Client: The target is TnpV protein from Eubacterium, possibly just one domain of it: MNITYSQQGDYLLPDLTVPEEMPMPQGRYASLRKTYLMQHHYGLYLNLLTQGKLNAHLTEIQETASRRMAQIIRQMMEIEDVSETLKANNPMKWTGLVNNIQRGAEEQILQELIYN

The starting design is an antibody Fv: VH: QVQLQQSDAELVKPGASVKISCKASGYIFANDTIHWVKQKPEQGLEWIGYIELEDGSTKYNEKFKGKATLTADKSSSTAYMQLNSLTSEDSAVYFCKMQGLGYWGQGTTLTVSS VL: DIVMTQSQKFMSTSLGNRVSVTCKASQNVKNYLAWFQQKPGQSPKTLIYSASKRASGVPDRFTGSGSGTDFTLTINNVQSEDLAEYFCQQDQTTPLTFGGGTKLEIK

Co-folded model of the target and the binder:
């Protein structure tokens, strides 16, 4: 190990760097994935944690899940012709479609990315 | 129903910066994202990154970190891409596109010439 | 990065024929594969999303098939307006990546 030093006032202090794991990502899907790994895949959880790769994995899961949610929701809204015209003309139908699309998209993401 | 209008073509000198705009109109959802794509003549397409219009969250292709900076103004539903330290390799057509079914802007041609 | 390979850069056909454009991913992308059409001087247009689903307004003579790593765009009954370049794109993992394109020429 080569240790470098930097000066702070009249002292030389060692520059100790350890590999930092990425910060814990903020988000629902990262949290759900972490919980699922701890409860159902504890060996994988420990491998990722001890290798300093857990937060990177959770970050990738969160970012992928969010992007996929946005993609699926937009695609389904266009298929179902969800629009401002529909909202104005039939707000009950609009609300029902939006809610069903959001729920369906999340169910898909949970199965594909989170609970496996 | 969604339209993406990009800013006009740019002719710039090496070392300069440029900011390309992409204004979204039509029915815009809170979770919509704008992707940026580079196309050089007779070459393929390269994904630069995306930005979420609601909160300005970004994701970049590592190849373009430091080269491109994505920002958004949600009040005008406009995304921006700034390209820094321009070289001839940055001469290309740049497209914005909406996530999902792929609404595409008309493209902005950037020419970097000494 | 996931490399998307379109092994045929150019294809020639006659009106009314059937052509198939292939795309191979270096890793499993499940069904997160789109096909785009780009006519000369124009922006790309989405033809197929989720490997096999036609975008709104796309004629049913365009079909997508495949999953995992091997994908095909099939154009039945080729029309003169199908003169274009066709790209695949994976949307499984960032960075999102495109195939190199296949230019369709009509004799």
């Amino acid at each position: 190990m080569n240790i470098t030093y930097s000066q702070q006032g009249d002292y030389l202090l060692p520059d100790l760097t350890v590999p930092e794991e990425m910060p814990m990502p903020q988000g629902r899907y990262a949290s759900l994935r972490k919980t699922y790994l701890m409860q159902h895949h504890y060996g994988l959880y420990l491998n990722l944690l001890t290798q300093g790769k857990l937060n990177a994995h959770l970050t990738e899961i969160q970012e992928t899940a969010s992007r996929r949610m946005a993609q699926i929701i937009r695609q389904m809204m266009e298929i179902e012709d969800v629009s401002e015209t529909l909202k104005a003309n039939n707000p009950m139908k609009w609300t029902g479609l939006v809610n069903n699309i959001q729920r369906g998209a999340e169910e898909q993401i949970l199965q594909e990315l989170i609970y496996n | 129903q969604v339209q993406l209008q990009q800013s006009d073509a740019e002719l710039v000198k090496p070392g300069a910066s440029v900011k390309i705009s992409c204004k979204a109109s039509g029915y815009i959802f809170a979770n919509d994202t704008i992707h940026w794509v580079k196309q050089k003549p007779e070459q393929g397409l390269e994904w630069i990154g995306y930005i979420e219009l609601e909160d300005g969250s970004t994701k970049y292709n590592e190849k373009f970190k430091g080269k491109a900076t994505l920002t958004a103004d949600k009040s005008s539903s406009t995304a921006y891409m700034q390209l820094n330290s321009l070289t001839s390799e940055d001469s290309a057509v740049y497209f914005c596109k909406m996530q999902g079914l792929g609404y595409w802007g008309q493209g902005t041609t950037l020419t970097v010439s000494s | 990065d996931i490399v998307m390979t379109q092994s045929q850069k150019f294809m020639s056909t006659s009106l009314g024929n059937r052509v198939s454009v292939t795309c191979k991913a270096s890793q499993n992308v499940k069904n997160y594969l789109a096909w785009f059409q780009q006519k000369p001087g124009q922006s790309p247009k989405t033809l197929i999303y989720s490997a096999s689903k036609r975008a709104s307004g796309v004629p049913d003579r365009f079909t997508g098939s495949g999953s995992g790593t091997d994908f095909t765009l099939t154009i039945n009954n080729v029309q003169s307006e199908d003169l274009a370049e066709y790209f695949c794109q994976q949307d499984q993992t960032t960075p999102l990546t495109f195939g190199g394109g296949t230019k369709l020429e009509i004799k």

Where does it sit on the target?

Consultant: On a mostly helical stretch from Glu60 to Glu84, together with Trp94 and Glu112. Numbering runs sequentially along each chain, without an antibody scheme. Binder residues carry VH or VL, and unlabelled residues are the target's. Every structure and binding effect here is inferred by computation, not observed.

Client: Is VH Q99E, in CDR-H3, likely to gain or lose affinity?

Consultant: It is predicted to gain. VH Gln99 only rests against the target's Gln71. Glutamate keeps that contact, adds a hydrogen bond to it and forms a salt bridge with Arg67. Placing a negative charge by the arginine, with little change in size, probably outweighs a lost hydrogen bond between VH Tyr103 and Glu78. This becomes the current lead.

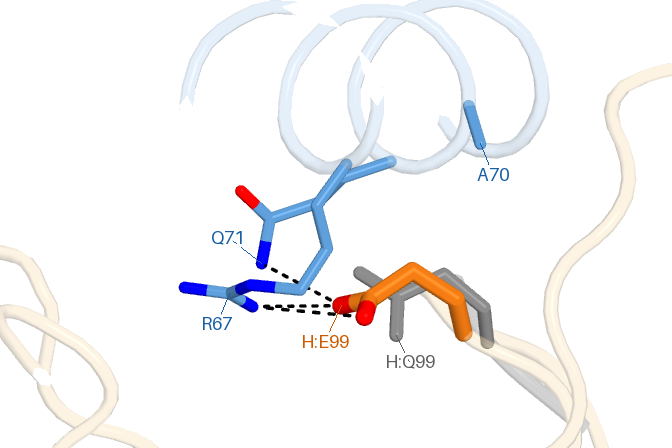
VH Q99E beside Arg67, Ala70 and Gln71, with the old side chain gray, the new one orange and target residues blue. Dashes in these pictures mark polar contacts in a single prediction; a bond that most other predictions lack is treated as absent in the text.

Client: How does VH N31S, in CDR-H1, look for binding?

Consultant: Unremarkable, with predicted binding about the same. The asparagine lies against Ala70, which the shorter serine only grazes, and VH Tyr103 regains its bond to Glu78. The Ala70 contact seems to matter little, and the swap is not kept.

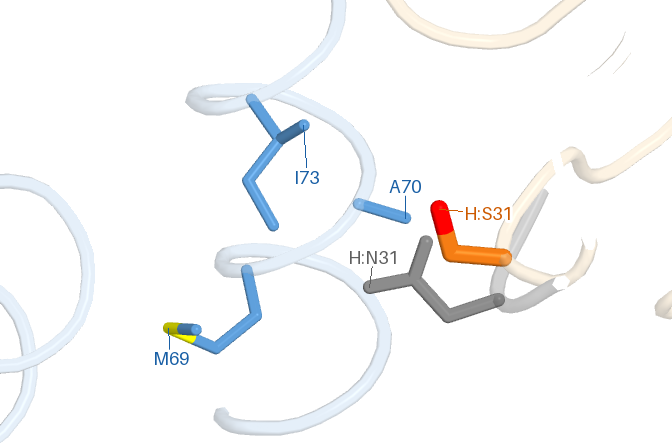
VH N31S with the target's Met69, Ala70 and Ile73.

Client: Is the binder improved by VH D32A, in the same loop?

Consultant: It appears not; modelled binding worsens. Alanine cannot make the aspartate's salt bridge with Arg74. The backbones of VH Ala30 and VH Asn31 pick up hydrogen bonds to that arginine, but VH Tyr27 loses its own, along with its contacts with Val82 and Ser83. The charge pair probably helps hold the loop in place, so the aspartate stays.

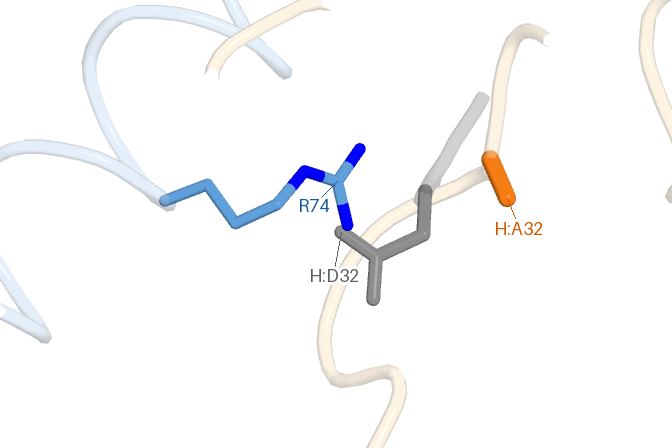
VH D32A with the target's Arg74.

Client: Assess VH L101H, in CDR-H3.

Consultant: It is likely to lose affinity. Leucine lies against Gln75 and Glu78, whereas histidine shifts to Arg74 and Gln75, bonding to the latter's backbone. Although other hydrogen bonds appear, VH Glu99 and VL Asp91 both lose theirs to Gln71. The polar ring may disturb that central network, and the current lead stands.

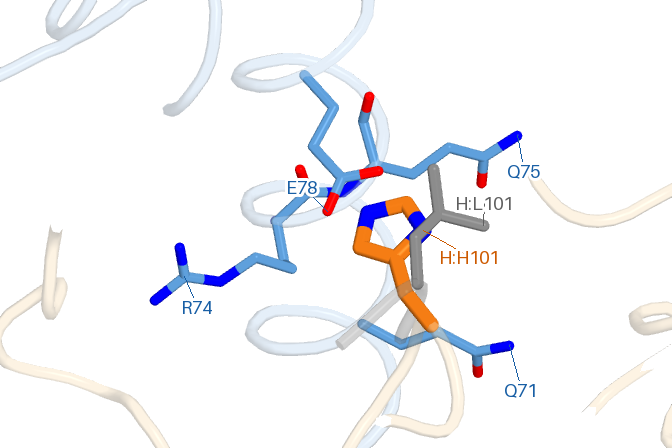
VH L101H with the target's Gln71, Arg74, Gln75 and Glu78.

Client: How does VH I28Y, in CDR-H1, look?

Consultant: Very poor; predicted binding deteriorates sharply, and the variant has no reliable placement on the target. The isoleucine only brushes Arg74, so its contacts don't explain this. It may help shape the loop, and it stays.

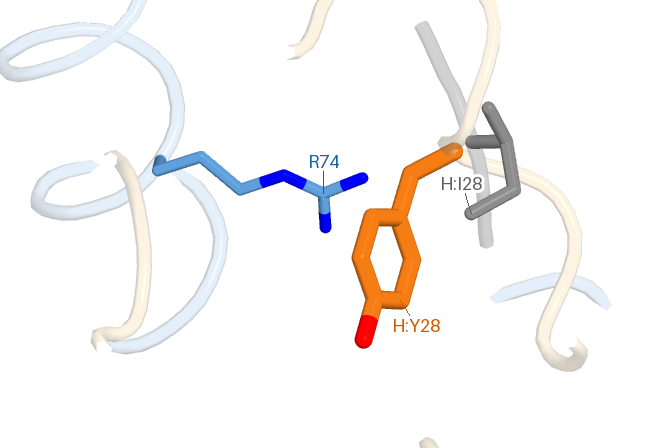
VH I28Y near the target's Arg74, with the variant laid onto the earlier design's pose.

Client: Do VH G100P in CDR-H3 and VL Y32R in CDR-L1 together improve the binder?

Consultant: It appears not; predicted binding is far worse, with no trustworthy pose. VH Gly100 sits close to Gln71 and Arg74, while VL Tyr32 leans on Arg68 and hydrogen-bonds to Glu112. Proline restricts the backbone, and the new arginine could repel Arg68. Either might be responsible, and neither is kept.

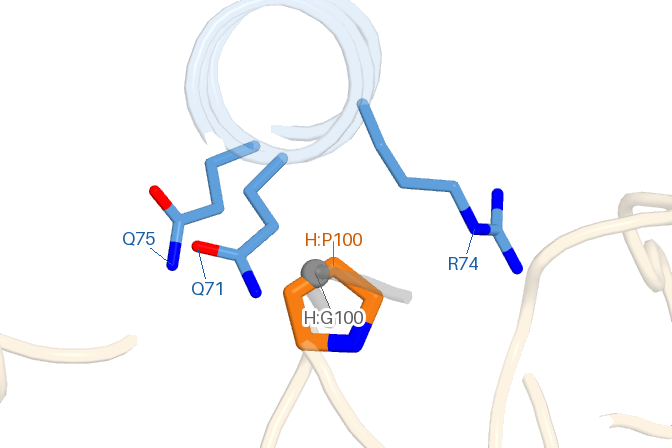
VH G100P with the target's Gln71, Arg74 and Gln75.

Client: Assess VH Y103H in CDR-H3 paired with VL Q92E in CDR-L3.

Consultant: The pair is likely to gain affinity. VH Tyr103 has no stable contact in the current lead, but histidine meets Glu78 and hydrogen-bonds to it. VL position 92 goes from skimming Arg68 to a backbone hydrogen bond with it, and its new negative charge may suit the nearby arginines. The credit can't be divided, and both swaps enter the current lead.

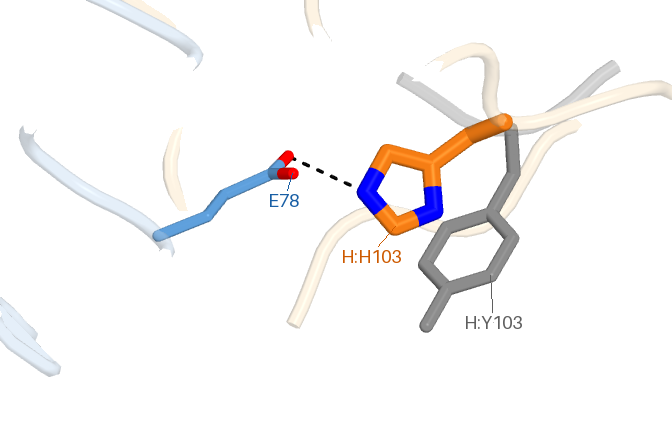
VH Y103H with the target's Glu78.

Client: How does VL E92H look at that same position?

Consultant: Very poor; modelled binding falls steeply. Histidine loses the bond to Arg68 and only grazes Glu60, Thr64 and Arg67. VL Thr93 gains a bond to Glu60, but VL Asp91 loses its backbone bond to Arg68 and VH Glu99 lets go of Gln71. Trading the acid for a ring seems to unsettle its neighbours, so glutamate stays.

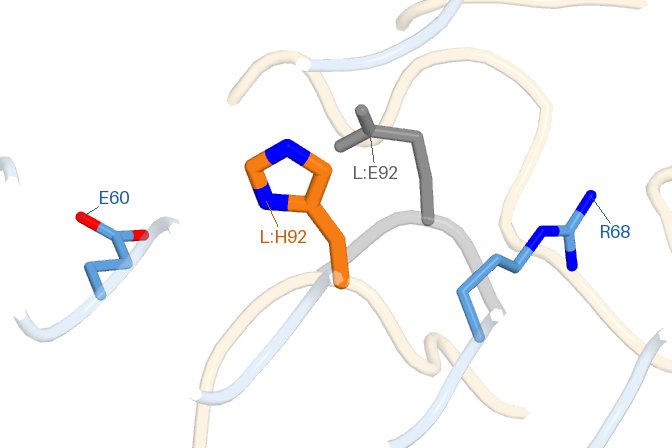
VL E92H with the target's Glu60 and Arg68.

Client: Does VH L101H improve the binder now that the current lead has changed?

Consultant: It appears not; predicted binding is far worse. The leucine again lies against Gln75 and Glu78, and this time the histidine variant cannot be placed with confidence. Both backgrounds favor leucine, perhaps for its flexible, nonpolar fit, and it is retained.

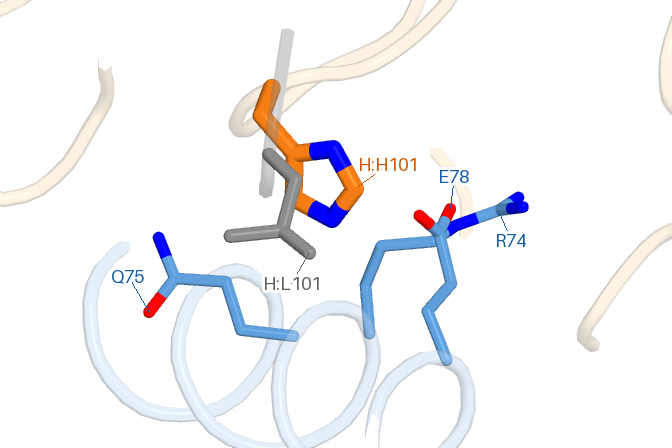
VH L101H with the target's Arg74, Gln75 and Glu78.

Client: Is VH E99R likely to gain or lose affinity?

Consultant: It is expected to lose a great deal, and no dependable pose emerges. The glutamate pairs with Arg67 and hydrogen-bonds to Gln71, while arginine would bring a longer, positive side chain up to Arg67. The order of preference here, glutamate over glutamine over arginine, is what charge would suggest. Glutamate stays.

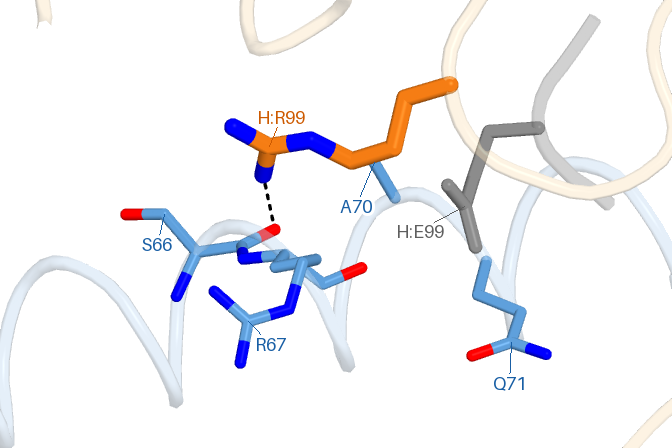
VH E99R with the target's Ser66, Arg67, Ala70 and Gln71.

Client: How does VL D91Y, in CDR-L3, look?

Consultant: Very poor; computed binding drops sharply, leaving the pose uncertain. The aspartate makes salt bridges and backbone hydrogen bonds with both Arg67 and Arg68, and it also bonds to Gln71. Tyrosine removes the charge and probably crowds this junction, so it is not adopted.

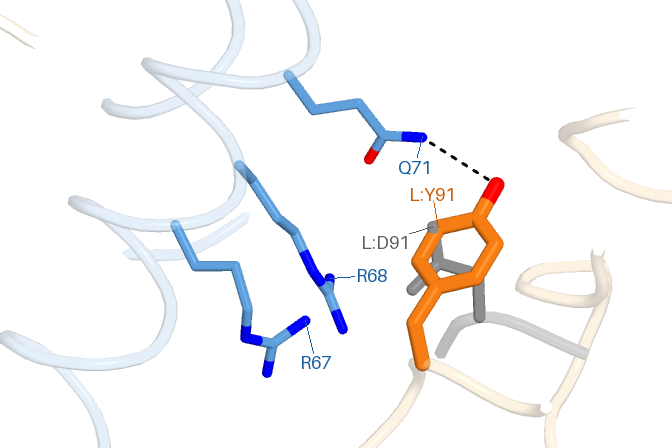
VL D91Y with the target's Arg67, Arg68 and Gln71.

Client: Is the binder improved by VH I28Q together with VL S56E, in CDR-L2?

Consultant: It appears not; predicted binding is much worse, without a convincing pose. VH Ile28 lightly touches Arg74, and VL Ser56 lightly touches Glu78. A glutamate could repel Glu78, but replacing VH Ile28 was also costly by itself with tyrosine. The cause stays unresolved, and both swaps are dropped.

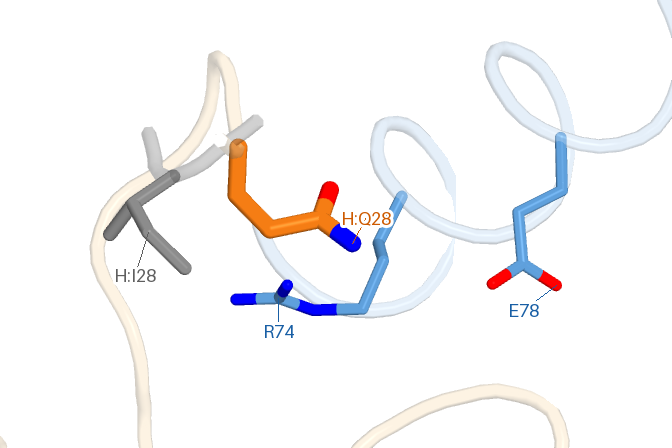
VH I28Q with the target's Arg74 and Glu78.

Client: Assess VH Y27M, in CDR-H1.

Consultant: It is predicted to gain a great deal of affinity. Tyrosine lies against Val82, Ser83, Glu84 and Trp94, hydrogen-bonding to the tryptophan. Methionine gives up that bond and Val82, keeps the other contacts and reaches Lys87. Its backbone still bonds to Arg74 and now to Glu84 too, while VH Phe29 meets Trp94. The slimmer, flexible side chain probably lets the loop settle better. This is the new current lead.

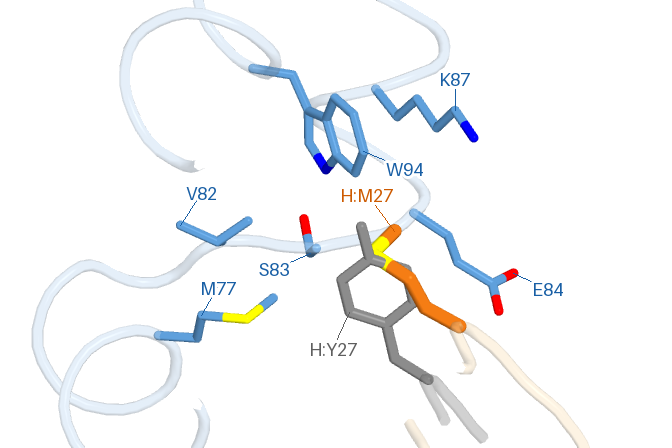
VH Y27M with the target's Met77, Val82, Ser83, Glu84, Lys87 and Trp94.

Client: How does VH T33H, further along that loop, look?

Consultant: Promising; predicted binding improves. Threonine hardly reaches Ala70, whereas histidine lies against Ser66, Arg67 and Ala70 and hydrogen-bonds to Ser66. The ring seems to fill unused space along the helix, although VH Phe29 loses touch with Trp94. The swap joins the current lead.

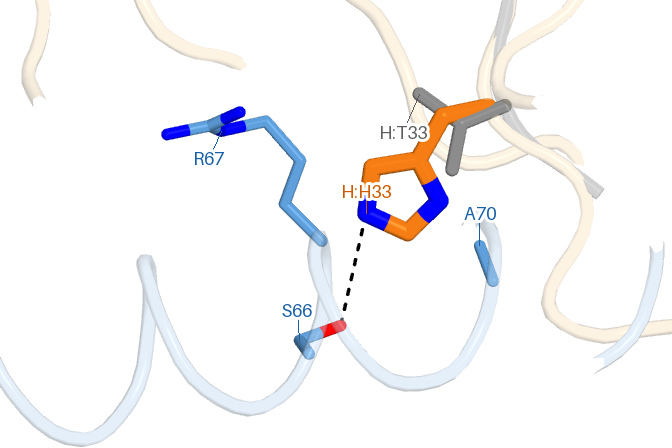
VH T33H with the target's Ser66, Arg67 and Ala70.

Client: Is the binder improved by VL L96I, in CDR-L3?

Consultant: It appears not; the prediction hardly changes. Both side chains are nonpolar and equal in size, and both only skim Arg67, so the target has little to distinguish. Leucine stays.

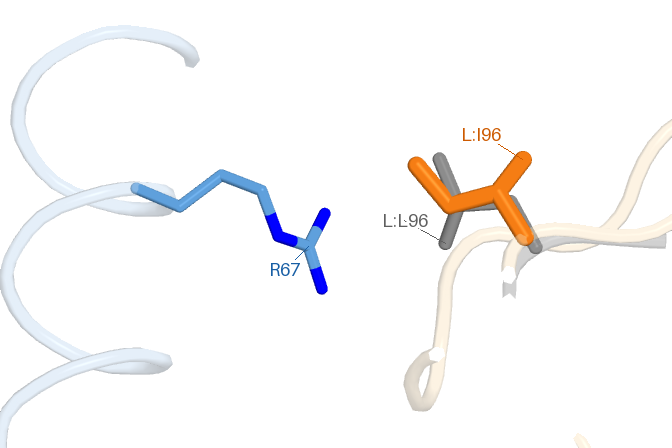
VL L96I with the target's Arg67.

Client: Is VL Y32G likely to gain or lose affinity?

Consultant: It is likely to lose a lot. Tyrosine rests on Arg68 and Glu112 and hydrogen-bonds to the latter. Glycine has no side chain to do either job, and the binder adopts a different pose, with this position just brushing Lys93. The tyrosine appears to anchor the orientation, and it is kept.

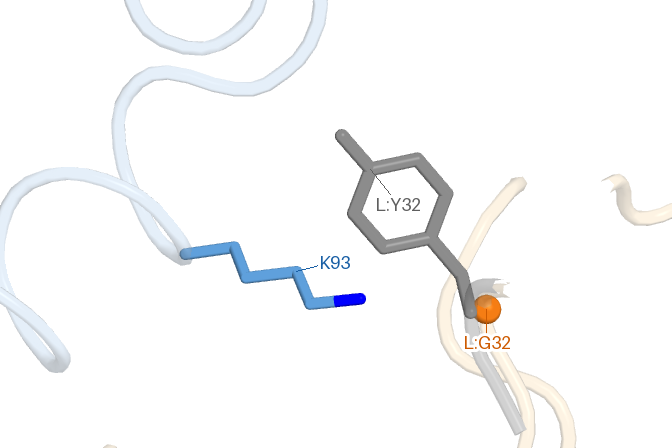
VL Y32G with the target's Lys93, the previous binder laid onto the variant's pose.

Client: How does VH G100N look together with VL K30F, in CDR-L1?

Consultant: Very poor; modelled binding deteriorates greatly. VH Gly100 sits just off Gln71, Arg74 and Gln75. Asparagine there presses on Arg74, and VH Leu101 moves from Arg74 to Gln75. VL Lys30 grazes Glu112, but phenylalanine finds no lasting contact. VL Tyr32 also loses its bond to Glu112, and VH His33 leaves Arg67. Crowding or the lost positive charge could be to blame, and neither swap is kept.

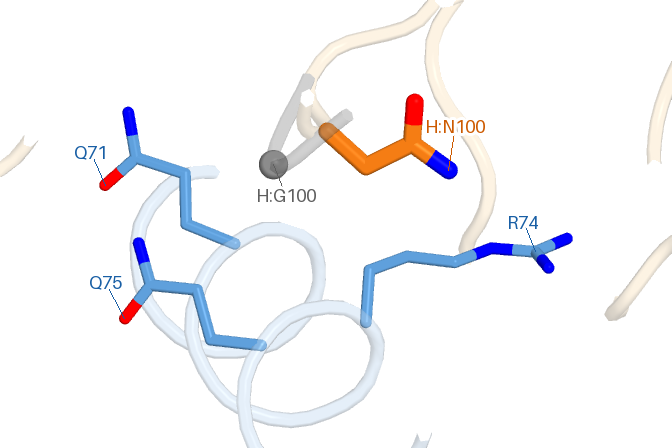
VH G100N with the target's Gln71, Arg74 and Gln75.

Client: Do VH F29D and VH H33R, both in CDR-H1, improve the binder?

Consultant: It appears not; predicted binding is far worse, and no pose is credible. VH Phe29 rests on Arg74 and Met77, nonpolar contact that aspartate would struggle to replace. Arginine would displace the ring that bonds to Ser66 and put a positive charge beside Arg67. Their effects can't be separated, and the current lead stands.

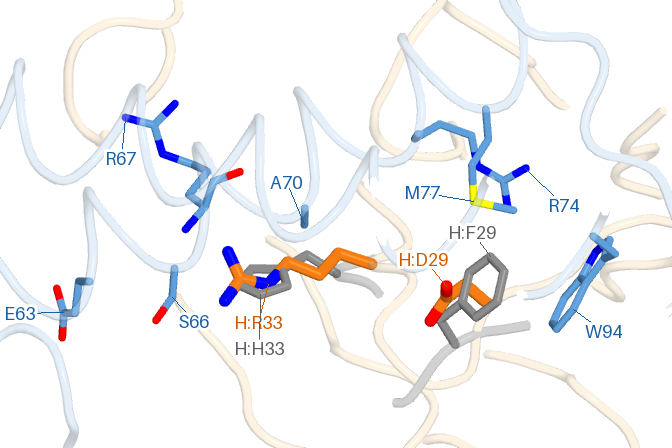
VH H33R and VH F29D with the target's Glu63, Ser66, Arg67, Ala70, Arg74, Met77 and Trp94.

Client: Which design is best overall?

Consultant: The one carrying VH Y27M, T33H, Q99E and Y103H with VL Q92E. It is predicted to bind far better than the start, with a confidently modelled interface.

Its sequence is: VH: QVQLQQSDAELVKPGASVKISCKASGMIFANDHIHWVKQKPEQGLEWIGYIELEDGSTKYNEKFKGKATLTADKSSSTAYMQLNSLTSEDSAVYFCKMEGLGHWGQGTTLTVSS VL: DIVMTQSQKFMSTSLGNRVSVTCKASQNVKNYLAWFQQKPGQSPKTLIYSASKRASGVPDRFTGSGSGTDFTLTINNVQSEDLAEYFCQQDETTPLTFGGGTKLEIK

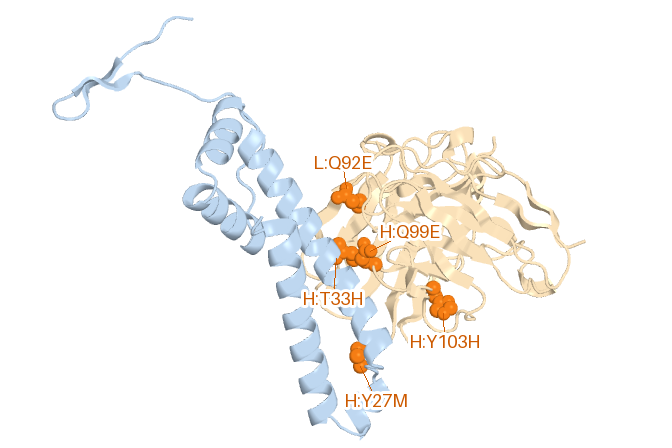
The whole final complex, with the target pale blue, the binder pale orange and side chains that differ from the start as orange spheres.

Client: So what does this target want from a binder?

Consultant: The predictions favor acids facing its arginines: VH Asp32 at Arg74, and VH Glu99, VL Asp91 and VL Glu92 around Arg67, Arg68 and Gln71. Individual pairings shift, so the acidic cluster is the safer lesson. In the final model, VH Glu99 touches Arg67 without a salt bridge, and VH His103 has no steady contact.

Around that core, they favor flexible methionine at VH 27 against Ser83, Glu84 and Trp94, histidine at VH 33 by Ser66, leucine at VH 101, and tyrosine at VL 32 spanning Arg68 and Glu112. VH Lys59 pairs with Glu63 and VH Tyr50 rests on Arg67, though neither is varied. VH 31 and VL 96 tolerate conservative swaps.

They disfavor arginine at VH 99, rings in place of the CDR-L3 acids, and stripping the side chain from VH 32 or VL 32. VH Ile28 is best left alone despite its faint contact. The same probably holds for VH Phe29 and VH Gly100, though that evidence comes only from paired swaps.